# Mutating a nanobody against a Rhodobacterales DNA-binding protein

The target is a DNA-binding protein from Rhodobacterales, or possibly one domain of it: MTAAATNLYLSVDQVALRYNVSKDSIWRWKRKGDFPAPVKLGGTTTRWRLADIEQWEVELACGFVASLSFEPDALMGR

The starting design is a nanobody (VHH): QVQLVETGGGSVQAGDSLTLSCAASERIAGLIVMGWYRQVPGKEREPVAALLWTGRPVNYADSVEGRFTISRDNAKNTMYLRMSSLKPEDTAVYYCAADVRDDDGRYYIYWGQGTQVTVSS

This is the structural model for those sequences.
């Protein structure tokens, strides 16, 4: 059984739209380092793998639940 | 600046249903995760349910699974918690929270004011 294809790669415009922020914000998130690294398609075209974006969202959600169950200072070692 | 306002709390009987709403003043820029937490006096806030910005649920506390449903209406910037088969142990102040990343990549958690839910046996 074949699953329907999904858009596996997002442009910076699509990522910005996803979070309702500017493209400049996405570039700042990338530079800050706490955001999935993009890939180069064809050596020149910058894209984000949807799977990496979704994994980052899940990890953030897990940390969100964990941090709100403990004092913020108790999470300093993360 | 985002303000979260909870409504829908109140006093009900065990077995009743209640729906909480968490309305945002505007579409939340940088929203990643939203959730509901509850607090019984003298205890720490505990997670109840969380969803991704897409509306996909990510987590339910074991004590509420099968009874509570979290959802979001993106057009109304409103998150919901439908609570059914309520039990006295569900009595608490319920808070909504939003995990947001700003333009500079900093994380903020916005909290609502809380709404009381009281379940009588």
């Amino acid at each position: 059984m074949t699953a329907a294809a999904t858009n596996l790669y997002l442009s910076v415009d699509q990522v910005a739209l996803r979070y309702n922020v500017s493209k400049d914000s996405i570039w700042r998130w990338k530079r800050k380092g706490d955001f999935p690294a993009p890939v180069k398609l064809g050596g020149t075209t910058t894209r984000w793998r949807l799977a990496d974006i979704e994994q980052w969202e899940v990890e953030l959600a897990c940390g969100f639940v964990a941090s709100l169950s403990f004092e913020p200072d108790a999470l300093m070692g993360r | 600046q985002v303000q979260l306002v909870e409504t829908g709390g109140g006093s009900v009987q065990a077995g009743d249903s209640l729906t909480l709403s968490c309305a945002a003043s505007e579409r939340i820029a940088g929203l990643i995760v939203m959730g509901w937490y509850r607090q019984v006096p003298g205890k720490e806030r505990e997670p109840v349910a969380a969803l991704l910005w897409t509306g996909r649920p990510v987590n339910y506390a074991d004590s509420v699974e099968g009874r509570f449903t979290i959802s979001r209406d993106n057009a109304k910037n409103t998150m919901y918690l439908r609570m059914s088969s309520l039990k006295p142990e569900d009595t608490a102040v319920y808070y909504c929270a939003a995990d947001v990343r700003d333009d500079d990549g900093r994380y903020y958690i916005y909290w609502g004011q809380g709404t009381q839910v009281t379940v009588s046996s």

All structures and binding effects here, however plausible, are computed rather than measured. Residues are numbered sequentially along each chain, not by an antibody scheme, and every mutation is in the binder.

The nanobody lies against a mostly helical surface. In CDR1, Ile32 sits among target Tyr19, Trp56, Glu57 and Leu60. In CDR2, Leu52 and Trp53 meet target Glu57. CDR3 reaches target Trp29 and Asp34 through Arg101, while its Ala97, Asp99 and Ile109 gather around target Phe64. Framework residues cover target Phe64, Val65 and Leu68. This design begins as the current lead, against which each mutant is judged.

1. The Ile28→Thr, Ile32→Phe, Leu52→Val and Ile109→Pro mutant is predicted to lose affinity. Phe32 reaches target Trp29 but leaves Glu57, and Pro109 gives up target Phe64 and Leu68. Binder Trp53 also loses its hydrogen bond to target Glu57. These losses may outweigh new contacts, such as that of Val52 with target Ala61, though no single mutation can be blamed.

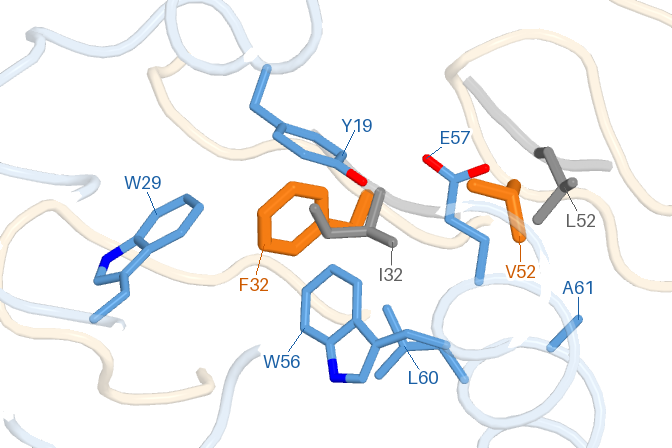
Ile32→Phe and Leu52→Val, with old side chains in gray, new ones in orange, and target residues including Tyr19, Trp29 and Glu57 in blue. In every panel, a dashed line is a polar contact in that particular model; some don't hold up in repeat predictions, and the text doesn't count them.

2. Asn59→Trp, Arg101→Ile and Arg106→Asp are evaluated together, and the predicted effect on binding is neutral. Trp59 rests on target Val65, Ile101 lies against target Trp29 and Trp56, and Asp106 forms a salt bridge with target Lys32. However, binder positions 101 and 107 lose hydrogen bonds to target Asp34, so gains and losses may cancel. The current lead stays.

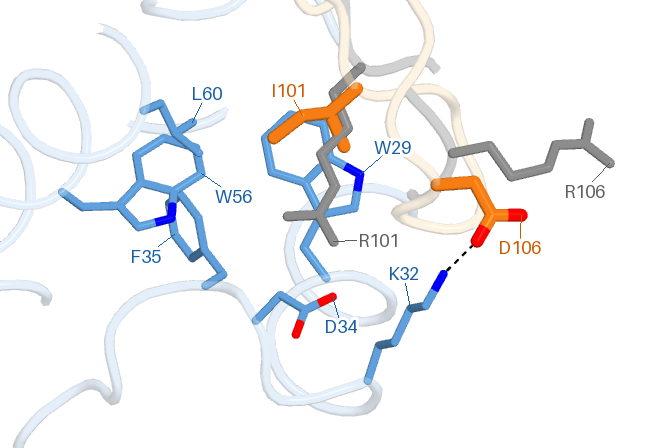
Arg101→Ile and Arg106→Asp, with target Trp29, Lys32, Asp34 and Trp56.

3. Arg101→Phe, placed in the current lead, shifts predicted binding unfavorably. The arginine lies on target Trp29 and hydrogen-bonds to the backbone of target Asp34. A phenyl ring cannot make that bond, but the mutant cannot be placed reliably, so the cause is uncertain.

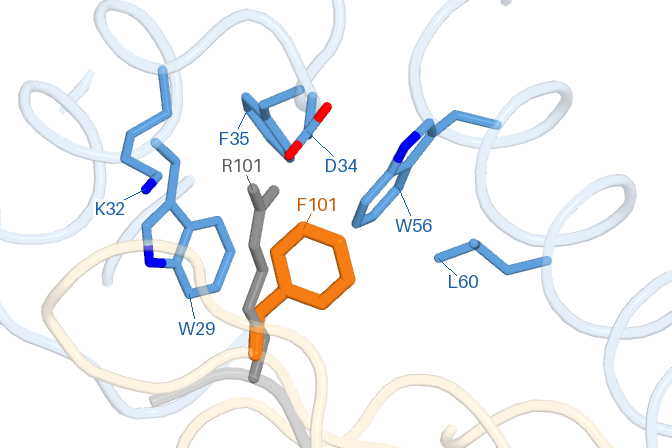
Arg101→Phe, with target Trp29, Asp34 and Trp56.

4. The Gly30→Ala, Ile32→Glu and Arg101→Lys mutant is expected to lose much of its affinity. There is no dependable model of its contacts. One plausible problem is that Glu32 brings a negative charge into a largely hydrophobic site beside target Glu57.

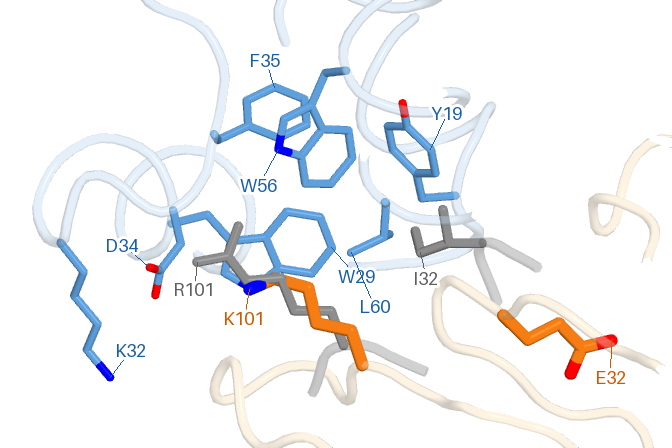
Arg101→Lys and Ile32→Glu, with target Tyr19, Trp29, Asp34 and Trp56.

5. Ile32→Val is evaluated alone, and the prediction is unfavorable. Valine keeps the same target neighbors, Tyr19, Trp56, Glu57 and Leu60, so no lost partner explains the result. Being one carbon smaller, it probably fills the space less snugly.

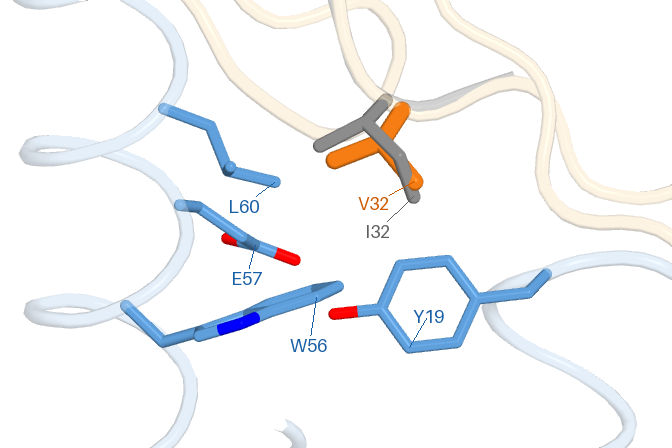
Ile32→Val, with target Tyr19, Trp56, Glu57 and Leu60.

6. Asn59→Trp, Arg101→Ile, Arg106→Asp and Tyr107→Ser, placed in the current lead, shift predicted binding favorably. The first three again engage target Val65, Trp29 and Lys32, while Ser107 abandons the tyrosine's contacts with target Asp34 and Leu60. Only Tyr107→Ser separates this design from mutant 2, so it makes the difference in this setting. The contacts do not show why; perhaps the bulky ring fits poorly once position 101 is isoleucine. All four mutations are carried forward.

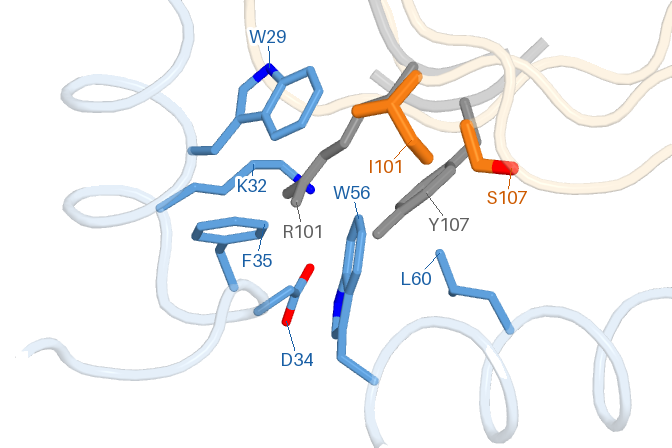
Arg101→Ile and Tyr107→Ser, with target Trp29, Asp34 and Leu60.

7. The Ile32→Arg, Asp102→Val and Ile109→Gly mutant is predicted to lose affinity sharply. Its placement is too uncertain to interpret. Chemistry suggests a cost both for putting a charge among target Tyr19, Trp56 and Leu60 and for removing a side chain that covers target Phe64.

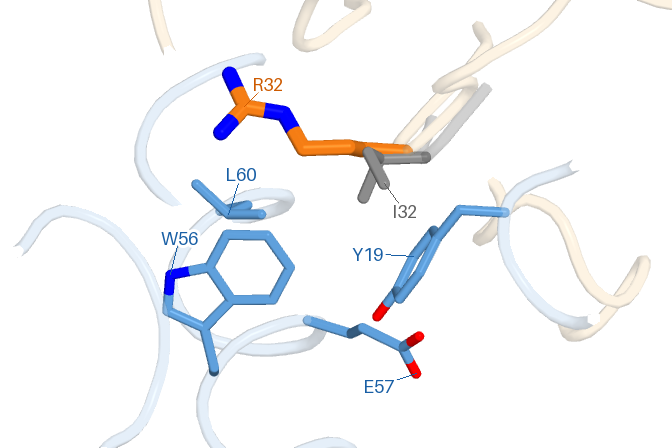
Ile32→Arg, with target Tyr19, Trp56, Glu57 and Leu60.

8. Asp102→Leu is evaluated alone, and the prediction is favorable. Its hydrogen bond to target Trp29 survives, being made by the binder's backbone. Elsewhere, binder Ile101 gains target Trp56 and binder Pro47 gains target Leu68, although binder Asp104 loses a salt bridge with target Arg28. The leucine side chain finds no new partner, so the benefit may be indirect, through the shape or charge of the loop. This mutant becomes the current lead.

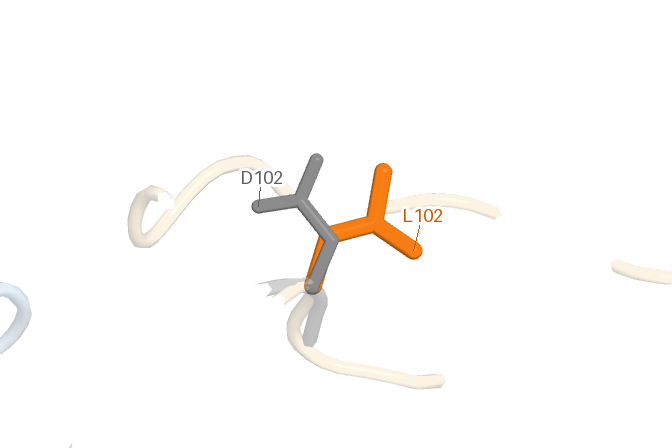
Asp102→Leu, with no target residue near enough to be drawn.

9. Arg27→Phe, Arg56→Val, Asp103→Met and Ile109→Val, placed in the current lead, shift predicted binding very unfavorably. Met103 loses the aspartate's hydrogen bond to target Ser25, and Phe27 only grazes target Asn20, where the arginine rested. Val109 still meets target Phe64. Hydrophobic side chains seem a poor match for these polar edges of the site.

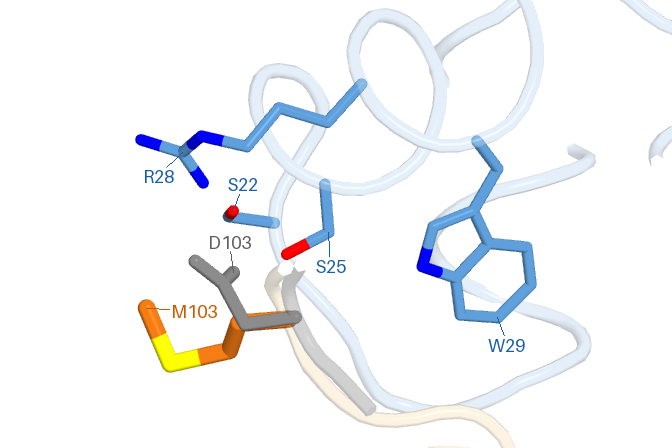
Asp103→Met, with target Ser22, Ser25, Arg28 and Trp29.

10. The Ile32→Thr, Ala97→Gly, Ala98→Gly and Leu102→Met mutant is expected to suffer a large loss of affinity. The smaller, more polar Thr32 no longer reaches target Trp56 or Glu57, and Gly97 nearly loses target Phe64. Met102 keeps the backbone hydrogen bond. Besides thinning the packing, adjacent glycines may loosen the base of CDR3.

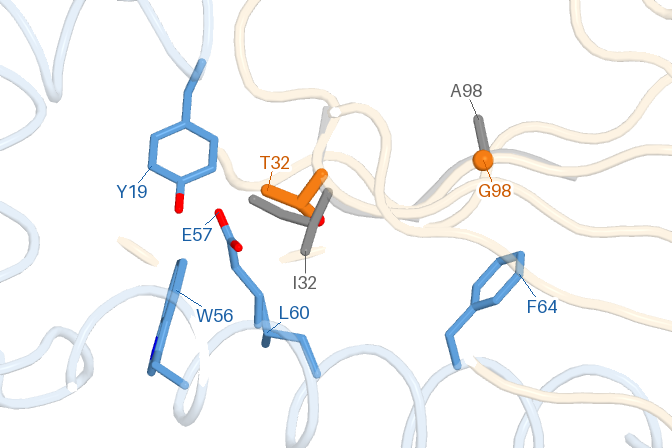
Ile32→Thr and Ala98→Gly, with target Tyr19, Trp56, Leu60 and Phe64.

11. Leu31→Phe, Ile32→Phe, Gly35→Ser and Ala97→Ser are evaluated together, and the prediction is strongly unfavorable. The nanobody shifts, and Phe31 takes over the site that Ile32 held, also reaching target Ala61 and Phe64. Phe32, Ser35 and Ser97 make no lasting contact. One well-surrounded ring apparently cannot make up for the disturbance around it.

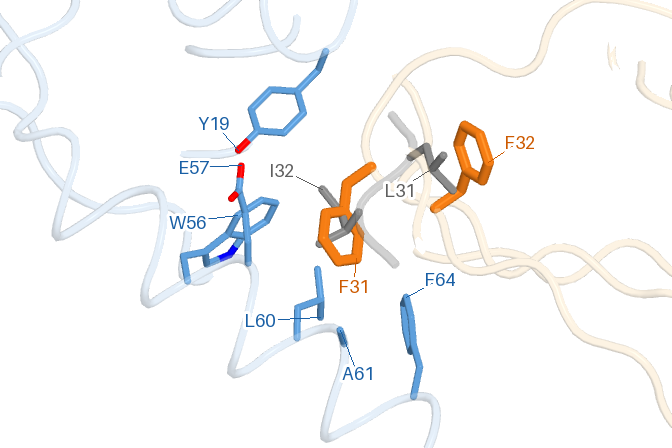
Leu31→Phe and Ile32→Phe, with target Tyr19, Trp56, Leu60 and Phe64.

12. Leu52→Ser, Ile101→Phe, Leu102→Gln and Gly105→Ala, placed in the current lead, make predicted binding far worse. Phe101 keeps the isoleucine's partners and adds target Asp34, while Ala105 settles against target Trp29 and Lys32. Yet Ser52 hardly reaches target Glu57, and binder Pro47 and Ala50 come away from target Leu68 and Phe64, respectively. Extra bulk in CDR3 may unsettle the fit elsewhere.

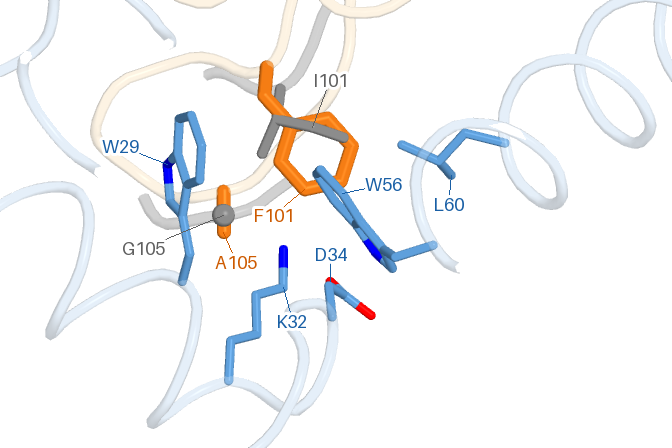
Ile101→Phe and Gly105→Ala, with target Trp29, Lys32, Asp34 and Trp56.

13. The Leu31→Asn, Trp53→Ser and Asp99→Leu mutant is predicted to gain affinity. Leu99 spans target Leu60 and Phe64, where the aspartate met only the latter, and binder Val33 now also reaches target Leu60. Asn31 stays peripheral, while Ser53 gives up the tryptophan's packing against target Arg18 and Tyr19 and its hydrogen bond to target Glu57. Replacing a charge on a hydrophobic patch is a likely source of the gain, though no mutant isolates it. All three mutations enter the current lead.

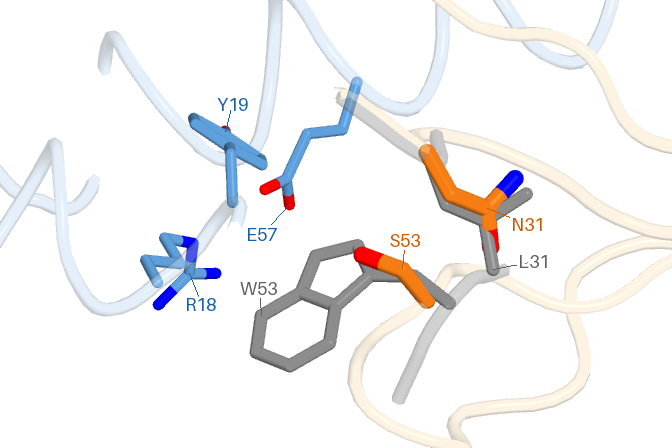
Trp53→Ser and Leu31→Asn, with target Arg18, Tyr19 and Glu57.

14. Ile32→Leu, Ser53→Arg, Leu99→Ser and Leu102→Asn are evaluated together, and the computed effect is strongly unfavorable. Ser99 and binder Ile101 both lose target Leu60, and Leu32 loses target Glu57. Arg53 adds a hydrogen bond to the backbone of target Arg18, which seems too little to offset the lost packing.

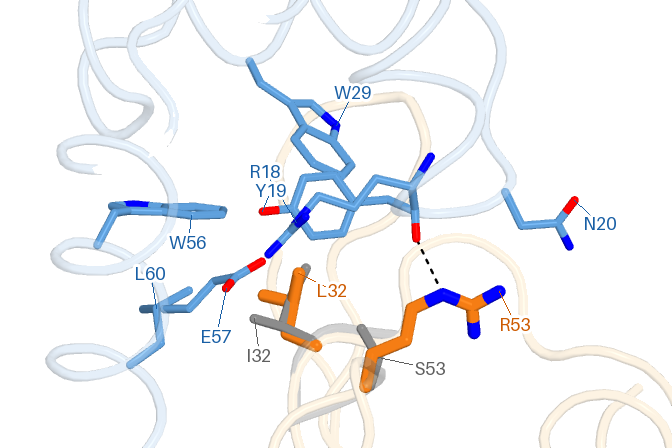
Ile32→Leu and Ser53→Arg, with target Arg18, Tyr19, Trp56 and Glu57.

15. Leu52→Arg, placed in the current lead, shifts predicted binding unfavorably. The arginine forms a salt bridge with target Glu57 but also approaches the positively charged target Arg18. Farther away, binder Tyr37 and Trp111 lose target Leu68. Repulsion and poorer framework packing may cost more than the salt bridge returns.

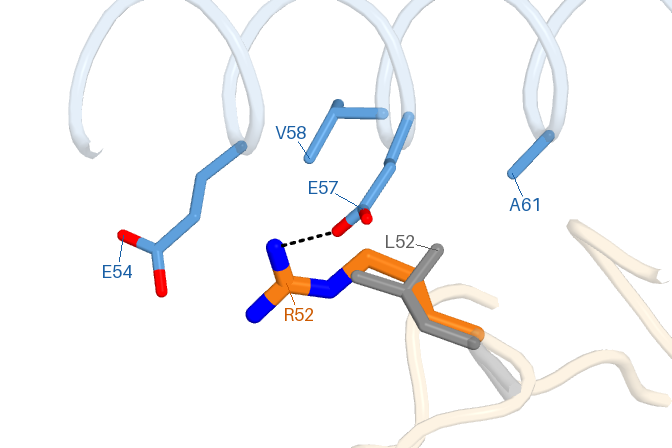
Leu52→Arg, with target Glu54, Glu57, Val58 and Ala61.

16. The Gly30→Pro, Ile32→Val and Ala97→Lys mutant is predicted to lose a great deal of affinity. Pro30 touches target Val21 and Trp29 but loses the glycine's backbone hydrogen bond with target Tyr19, possibly because proline is rigid and lacks an amide hydrogen. Val32 falls short of target Glu57 and Leu60. Lys97 hydrogen-bonds to the backbone of target Phe64, but brings a charge to a hydrophobic area.

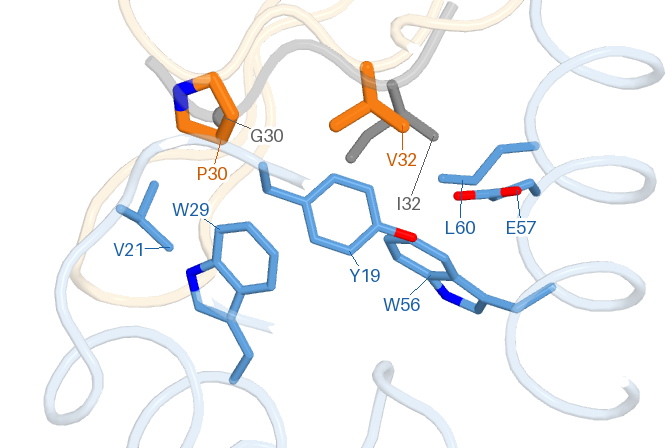
Ile32→Val and Gly30→Pro, with target Tyr19, Val21, Trp29 and Trp56.

The best design overall is mutant 13, predicted to bind far better than the start. It carries Leu31→Asn, Trp53→Ser, Asn59→Trp, Asp99→Leu, Arg101→Ile, Asp102→Leu, Arg106→Asp and Tyr107→Ser, and its interface is modelled with confidence.

Its sequence is: QVQLVETGGGSVQAGDSLTLSCAASERIAGNIVMGWYRQVPGKEREPVAALLSTGRPVWYADSVEGRFTISRDNAKNTMYLRMSSLKPEDTAVYYCAALVILDDGDSYIYWGQGTQVTVSS

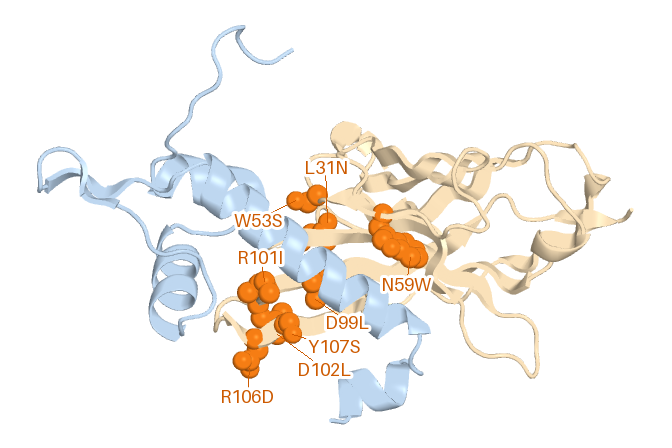
The final complex, with the target in pale blue, the binder in pale orange, and side chains that differ from the start as orange spheres.

The predictions favor a binder that covers the target's hydrophobic face with closely fitting aliphatic side chains. Binder Ile32 appears central: every mutant that replaces it fares worse, even with valine as the only change. Binder Val33, Ala97, Leu99 and Ile109 surround target Phe64, and binder Ile101 spans target Trp29, Trp56 and Leu60. Binder Tyr37, Pro47, Trp59 and Trp111 extend this cover over target Val65 and Leu68.

At the rim, the favored designs keep matched polar contacts: binder Gly30 with the backbone of target Tyr19, binder Asp103 with target Ser25, and binder Asp106 with target Lys32. In this CDR3, the predictions also prefer leucine to aspartate at position 102 and serine to tyrosine at 107. They argue against phenylalanine at binder position 101, arginine at 52 and, less directly, against shrinking or charging the side chains that face target Leu60 and Phe64.